# Side-chain replacements in a nanobody against an anti-anti-sigma factor

The starting design is a nanobody that sits on a largely helical face of an anti-anti-sigma factor from Novispirillum itersonii. All structures and binding effects described here are computed predictions rather than measurements.

Target sequence: MDYTVTSSGDTRTASLKGRLTFQEQRLFRTLIEDMFSEAAARYVIDLKQVEYIDSSGLGMLLIARKRAQQAKAVIALTNVPANARETFTTARFEDLFEISG

Starting nanobody, numbered sequentially rather than by an antibody scheme: QVQLVESGGGLVQAGDSLRVSCAGSGFTSDIYTMGWFRQAPGKEREFVASILLNILTHYADSVRGRFTISRDNAESMMYLQMNSLKPEDTAVYYCAAGDGFDPRYMELSEVLYWGQGTQVTVSS

Computed backbone of the complex, before any changes:
């Protein structure tokens, strides 16, 4: 997994690439620290270049949501891969995240 | 200091229900996953159920459909509702906490903190 974090206005965006699976936990902890190192009103996780998400990946996104709640900020997911949409619906992620794209 | 305190164990008959509780305190910001393990006399401690935050759950096959794990919205209390209890469920039940992101991978080696345990005895 690779990632970049950018800021524009009051929004910080983490653009993820590759896989969100059990093996990526350590890198994801680093991403979370980077993403939340600066205050923002809105945090976005862009999944456009993510090719696969498993149950560990869902947990990672939920940890990001917890951090955004602690910061009293909005958390959003964009460009959710088609192969993850059923899993996200089953986990009721539309109730937990703002979802677009 | 993280502390976990179980309660609600007891003696019940086969087929009965029982709810055990775990009160957690002193959590650092990286404690995301909690769960229940159990240990029967002469056996190794085994996984029962786990929960990430108050959202994602996982169950051992032997309890799926009979046991339900939950956490309150503040995430300081965790519960295990045990229905259709069997004598084979007799064990000390331990509350567990860890920093993992996936309840499916909460194994003995991943547990950072343990409670003292509460005895559940199911008579035939």
């Amino acid at each position: 997994m690779d990632y970049t974090v950018t800021s524009s206005g009051d929004t910080r965006t983490a653009s993820l690439k590759g896989r969100l699976t059990f093996q990526e936990q350590r890198l994801f902890r680093t991403l979370i620290e980077d993403m939340f190192s600066e205050a923002a009103a809105r945090y976005v996780i862009d999944l456009k270049q993510v090719e696969y998400i498993d149950s560990s990946g869902l947990g990672m996104l939920l940890i990001a949501r917890k951090r955004a709640q602690q910061a009293k900020a909005v958390i959003a997911l964009t460009n959710v891969p088609a192969n993850a949409r059923e899993t996200f619906t089953t986990a009721r992620f539309e109730d937990l995240f703002e979802i677009s794209g | 200091q993280v502390q976990l305190v179980e309660s609600g164990g007891g003696l019940v008959q086969a087929g009965d229900s029982l709810r055990v509780s775990c009160a957690g305190s002193g959590f650092t910001s990286d404690i995301y996953t909690m769960g229940w393990f159990r240990q029967a006399p002469g056996k190794e401690r085994e996984f029962v159920a786990s929960i990430l935050l108050n959202i994602l759950t996982h169950y051992a096959d032997s309890v799926r459909g009979r046991f339900t794990i939950s956490r309150d919205n503040a995430e300081s209390m965790m519960y295990l509702q045990m229905n259709s209890l069997k004598p084979e469920d007799t064990a000390v039940y331990y509350c567990a906490a860890g920093d993992g992101f996936d309840p499916r991978y909460m194994e003995l080696s991943e547990v950072l903190y343990w409670g003292q345990g509460t005895q559940v005895t199911v008579s035939s």

The binder's CDR2 lays L52, L53, I55 and L56 around target L62, while Y32 in CDR1 rests on target I63. In CDR3, F101 lies between the target's helices, D102 and R104 hydrogen-bond to target serines, and Y105 covers target F22. Salt bridges join binder D99 to target R29 and framework E75 to target K66.

## 1. I55Q

Binder I55, in CDR2, packs against target L62 and L96. With I55Q, predicted binding deteriorates sharply from the starting design, and no reliable pose emerges. Glutamine's polar amide is probably a poor partner for leucines, which offer no side-chain hydrogen bonds.

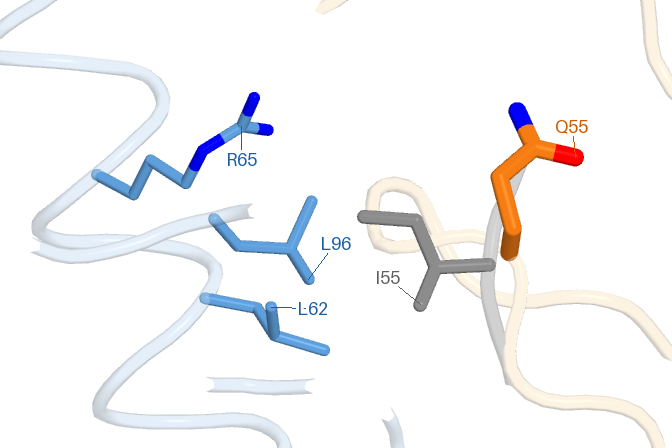
I55Q laid onto the earlier pose near target L62, R65 and L96, with the old side chain gray, the new one orange and target residues blue. Only one of the repeated predictions is pictured each time, with dashes for its possible hydrogen bonds; a bond that most other predictions lack is treated as absent in the text.

## 2. Y32W, L53Y and I55F

This candidate puts larger aromatics at binder Y32, which touches target I63, at L53, which touches L62 and K66, and at I55, which touches L62 and L96. Following these replacements, the binder is expected to bind far less tightly. Its placement becomes uncertain. Crowding is plausible, but no single ring can be blamed.

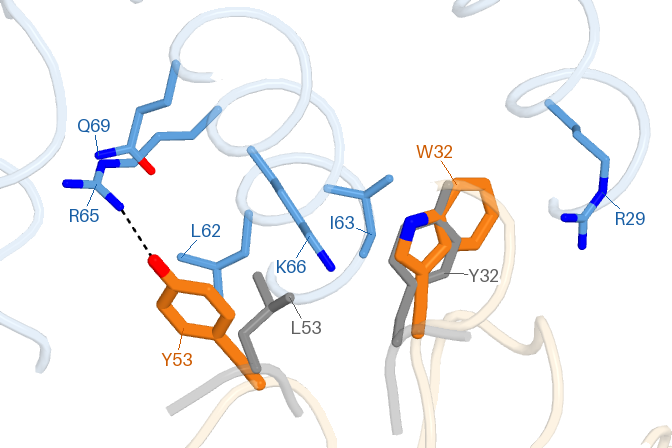
L53Y and Y32W with target L62, I63, R65 and K66.

## 3. L56I

Binder L56, in CDR2, lies against target L58 and L62. After L56I, modelled binding moves steeply downward. Isoleucine keeps L62 but loses L58, and the bridge from binder E75 to target K66 disappears. Since the two side chains are isomers, shape is the likely cause: isoleucine branches closer to the backbone.

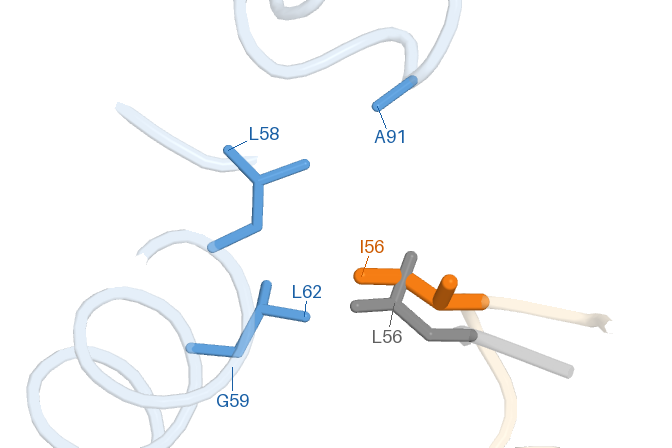
L56I with target L58, G59, L62 and A91.

## 4. F101P

Binder F101 reaches from CDR3 to target Q25, F28, R29, M60 and I63. The predicted consequence of F101P is much weaker binding, with no dependable pose. Proline removes the broad aromatic surface and constrains the backbone, and either change could unseat the loop.

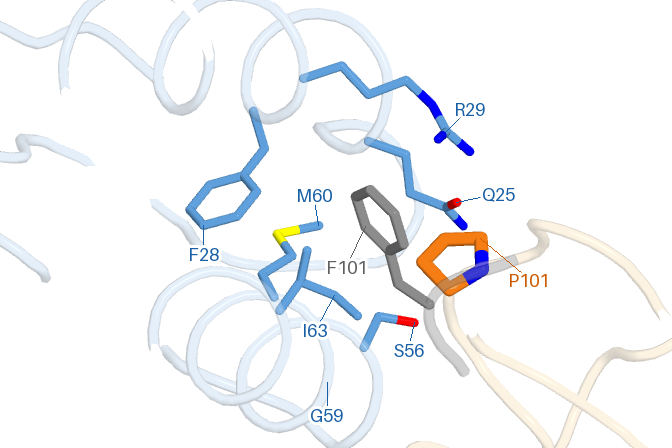
F101P laid onto the earlier pose, among target Q25, F28, R29, M60 and I63.

## 5. Y32M

Binder Y32 packs on target I63. With methionine in its place, computed binding deteriorates relative to the starting design. M32 still touches I63, although binder E75 loses its salt bridge to target K66. The local contacts do not explain the decline, but nonpolar contact with I63 alone appears insufficient.

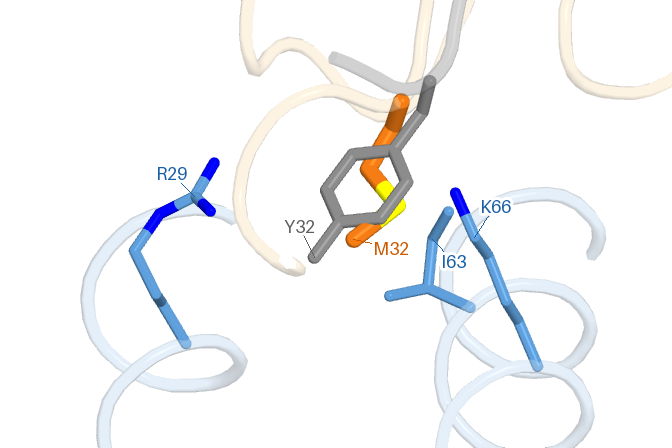
Y32M with target R29, I63 and K66.

## 6. D102E

Binder D102, in CDR3, packs against and hydrogen-bonds to target S55 and S56, including the S56 backbone. Following D102E, the binder is predicted to hold the target less tightly. Glutamate retains the packing and the bonds to S55 and the S56 backbone, but loses the other bond to S56, while binder L53 gains contact with target I63. The extra methylene probably carries the carboxylate past its best position.

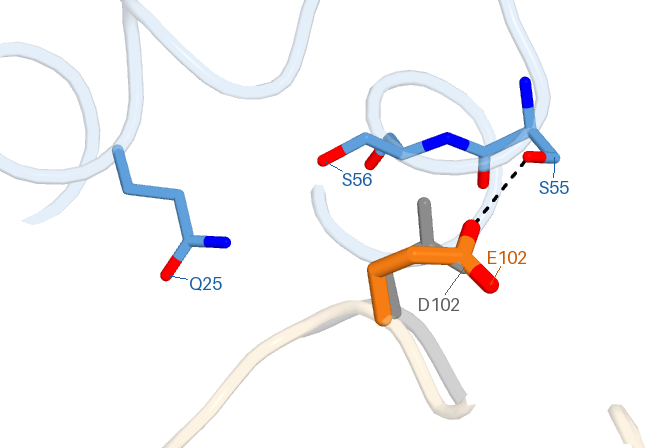
D102E with target Q25, S55 and S56.

## 7. L56T

Threonine now replaces the binder leucine that contacts target L58 and L62. Modelled binding falls far below that of the starting design, and the complex has no trustworthy arrangement. Threonine shares isoleucine's early branch and is smaller and more polar, so both results suggest a need for leucine's shape and reach.

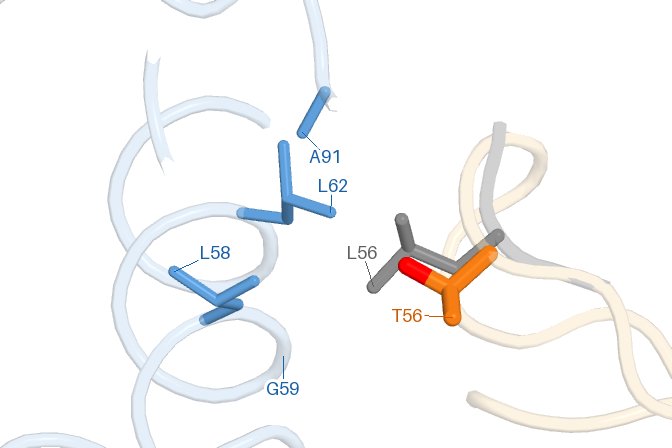
L56T laid onto the earlier pose, near target L58, G59, L62 and A91.

## 8. S29D, Y32N and T33L

These replacements all lie in the binder's CDR1, where Y32 touches target I63 and neither S29 nor T33 makes steady contact. Their joint consequence is that predicted binding improves, and all three are carried forward in the best design so far.

N32 keeps I63 and also packs against and hydrogen-bonds to target K66. Binder D29 grazes target K66 and Q70, L33 makes no steady contact, and L53 gains target I63. An amide and a nearby acid plausibly suit the lysine, although no replacement can be credited separately.

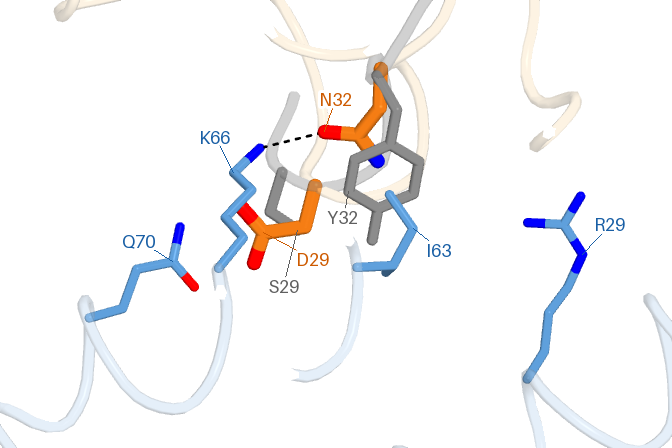
Y32N and S29D with target R29, I63, K66 and Q70.

## 9. D99N

Binder D99, in CDR3, holds target R29 through a salt bridge and a backbone hydrogen bond. With D99N, predicted binding holds steady against the best design so far, which keeps its aspartate. The neutral amide gives up the bridge but preserves the backbone bond, suggesting that the charge contributes little.

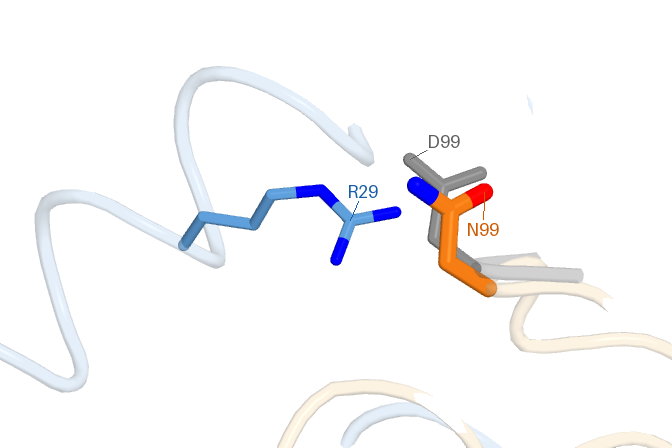
D99N with target R29.

## 10. L52Y, F101Q and D102T

At this stage binder L52 packs on target G59, and D102 bonds to target S55 and S56. Binder F101 retains its original packing and makes a backbone hydrogen bond to target Q25. Following the three replacements, the binder is expected to bind much less tightly, and no convincing pose is found. Tyrosine may crowd the helix at G59 while CDR3 loses both a ring and a carboxylate, but this candidate cannot separate those effects.

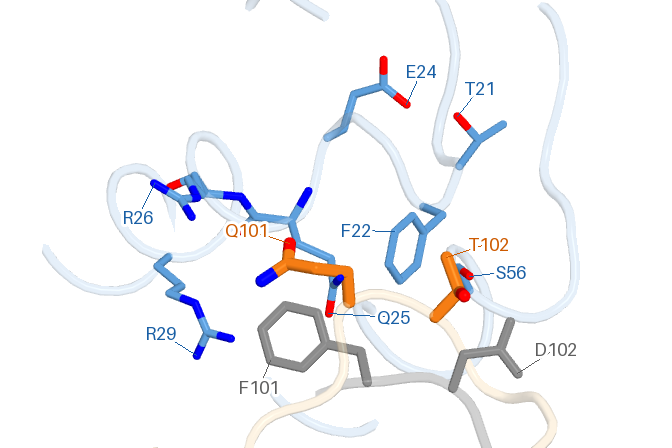
F101Q and D102T laid onto the earlier pose, near target F22, Q25, R29 and S56.

## 11. F101Q

Here glutamine alone replaces the binder ring lying among target Q25, F28, R29, M60 and I63. Modelled binding moves downward relative to the best design so far. Q101 preserves the backbone bond to Q25 and packs on Q25 and I63, but loses F28, R29 and M60. A narrow polar chain apparently cannot fill the site as phenylalanine does.

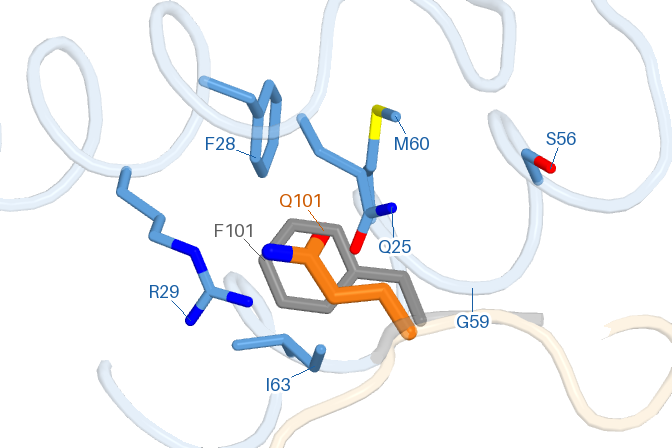
F101Q with target Q25, F28, R29, M60 and I63.

## 12. L53D

Binder L53, in CDR2, now packs against target L62, I63 and K66. The computed effect of L53D is a large loss of binding. Aspartate abandons that packing and only brushes target R65. Despite the basic residues nearby, the position seems to need a hydrocarbon that covers L62 and the nonpolar stem of K66.

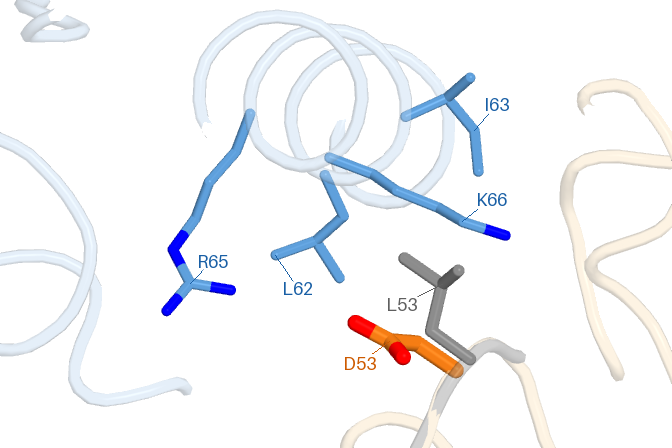
L53D with target L62, I63, R65 and K66.

## 13. R104E

Binder R104, in CDR3, makes only marginal contact with target S55 in the best design so far. With R104E, predicted binding improves, and the replacement is carried forward. Glutamate hydrogen-bonds to S55, while binder L52 regains target L62 and binder L53 loses target I63. The carboxylate may be a better-placed partner for the serine, though the small shifts in CDR2 could also contribute.

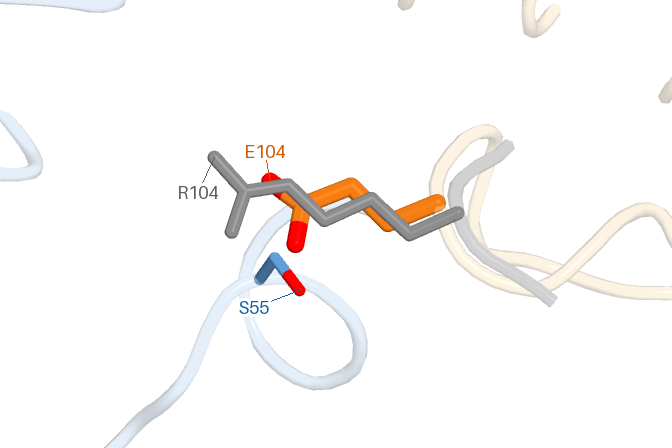
R104E with target S55.

## 14. D30E, D99L and F101Y

Binder D30, in CDR1, grazes target R29, and D99 makes a backbone hydrogen bond to the same arginine. Binder F101 packs on target Q25, F28, R29, G59, M60 and I63. Following these replacements, the binder is predicted to bind far less tightly than the best design so far.

E30 has no steady contact, L99 scarcely reaches R29, and binder L52 loses target L62. Y101 hydrogen-bonds to R29 and makes a backbone bond to Q25, but leaves F28. The new bonds apparently do not compensate, although responsibility cannot be assigned to one replacement.

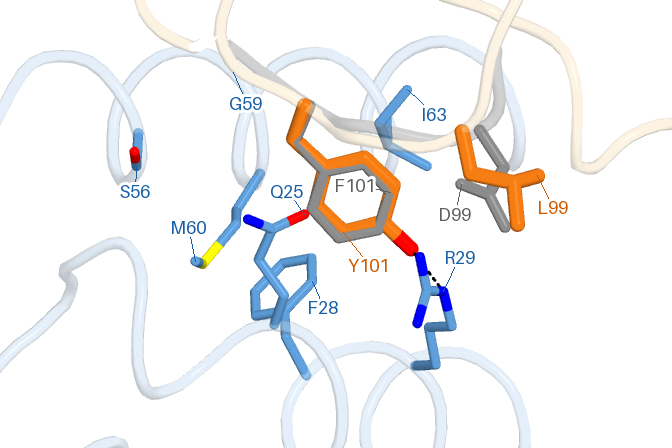
F101Y and D99L with target Q25, F28, R29, M60 and I63.

## 15. D29I

Binder D29 lightly touches target K66 and Q70. After D29I, modelled binding moves downward from the best design so far. Isoleucine makes no steady contact and binder L52 loses target L62, although binder D30 gains a salt bridge to K66. This polar edge may favor an acid at position 29, but such light contacts explain the result only weakly.

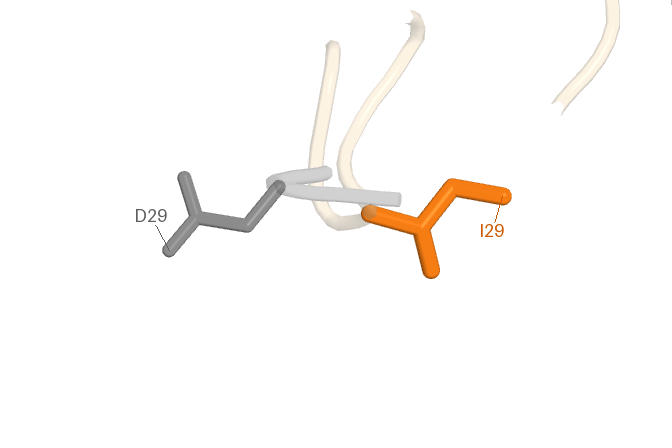
D29I, with the old binder laid onto the new pose and no target residue close enough to draw.

## 16. D29E, L56I and D102Y

Binder D29 borders target K66 and Q70, L56 packs on target L58 and L62, and D102 bonds to target S55 and S56. The predicted consequence of replacing them together is far weaker binding, without a credible pose. L56I was already damaging in the starting design, and tyrosine may be too bulky for the serines, but the individual shares are unknown.

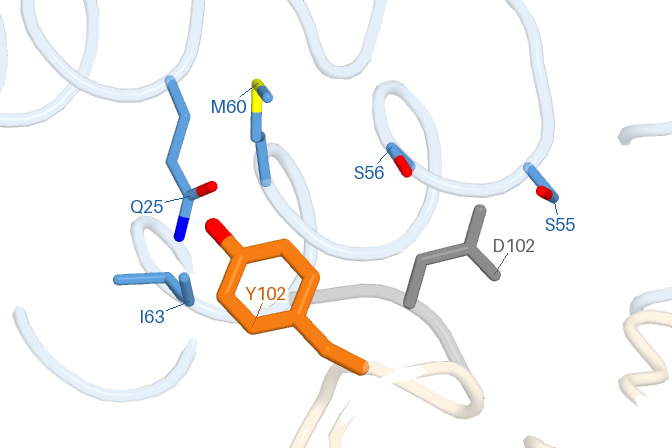
D102Y with target Q25, S55, S56, M60 and I63.

## 17. D102T

Threonine alone replaces the binder aspartate that spans target S55 and S56. Computed binding deteriorates against the best design so far. T102 packs on and hydrogen-bonds to S56, but loses S55 and the bond to the S56 backbone, and binder L52 loses target L62. Together with D102E, this suggests that the site needs both a carboxylate and aspartate's length.

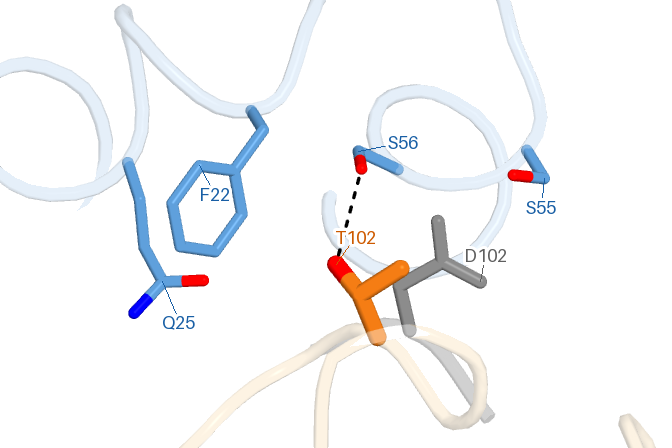
D102T with target F22, Q25, S55 and S56.

## 18. L53N

Binder L53 rests on target L62 and K66. Following L53N, the binder is expected to bind much less tightly than the best design so far. Asparagine only skims target L62, I63 and K66. Because this neutral residue fares poorly, as aspartate did, lost nonpolar packing is a likelier explanation than charge.

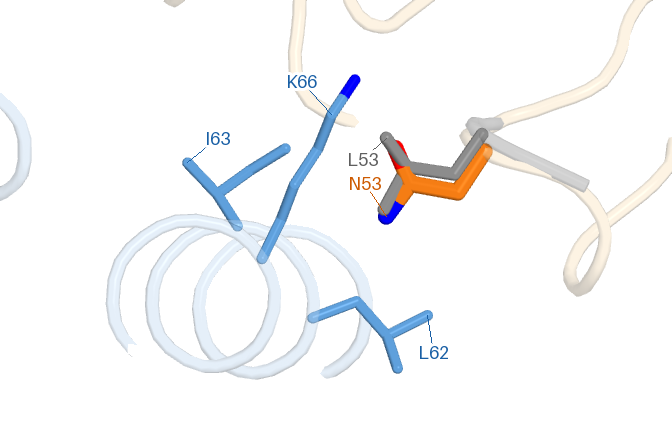
L53N with target L62, I63 and K66.

## 19. N54D

Binder N54, in CDR2, has no steady contact with the target. After N54D, modelled binding moves neither clearly up nor down, and the replacement is not kept. D54 also stays clear of the target, which probably explains the tolerance. Binder D29 gains a salt bridge to target K66 without evident benefit.

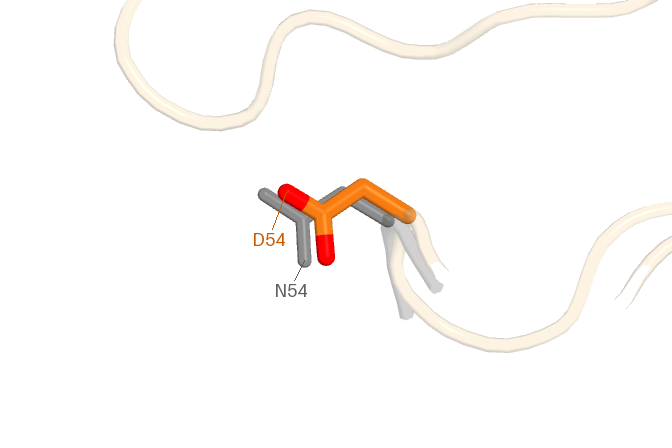
N54D, with no target residue close enough to draw.

## The final design and what the target favors

The best design overall is candidate 13, which carries S29D, Y32N, T33L and R104E. It is predicted to bind far better than the starting design, through a confidently modelled interface.

Final sequence: QVQLVESGGGLVQAGDSLRVSCAGSGFTDDINLMGWFRQAPGKEREFVASILLNILTHYADSVRGRFTISRDNAESMMYLQMNSLKPEDTAVYYCAAGDGFDPEYMELSEVLYWGQGTQVTVSS

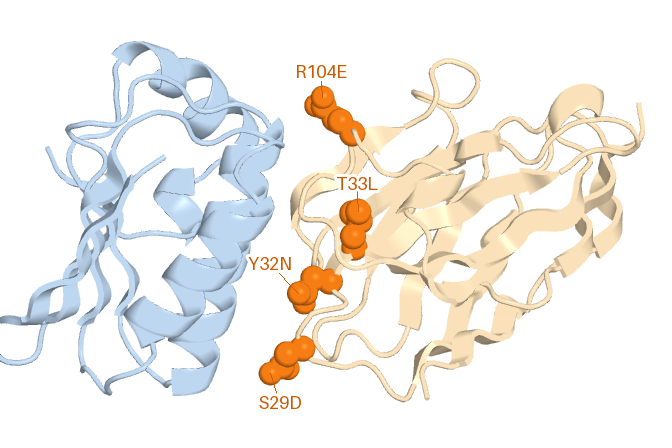
The final complex, with the target pale blue, the binder pale orange and side chains that differ from the start as orange spheres.

The predictions favor aliphatic side chains around target L62, supplied by binder L52, L53, I55 and L56. Polar replacements at binder positions 53, 55 and 56 are strongly disfavored, and position 56 prefers leucine even to isoleucine. At binder position 101, phenylalanine fills the site lined by target F28, M60 and I63 better than glutamine or proline.

Around this core, the predictions favor well-placed polar groups: aspartate at binder position 102 for target S55 and S56, and glutamate at 104 for S55. Binder N32 and D29 appear to suit the region around target K66, although their benefit was seen jointly with L33. Binder position 99 accepts aspartate or asparagine, both of which keep the backbone bond to target R29, and position 54 accepts the same pair. Binder Y105 covers target F22 but remains untested.

The changes to avoid are those that trade close nonpolar packing for polarity, alter the reach of binder D102, or add several bulky rings together. In these models, a new salt bridge alone does not ensure tighter binding.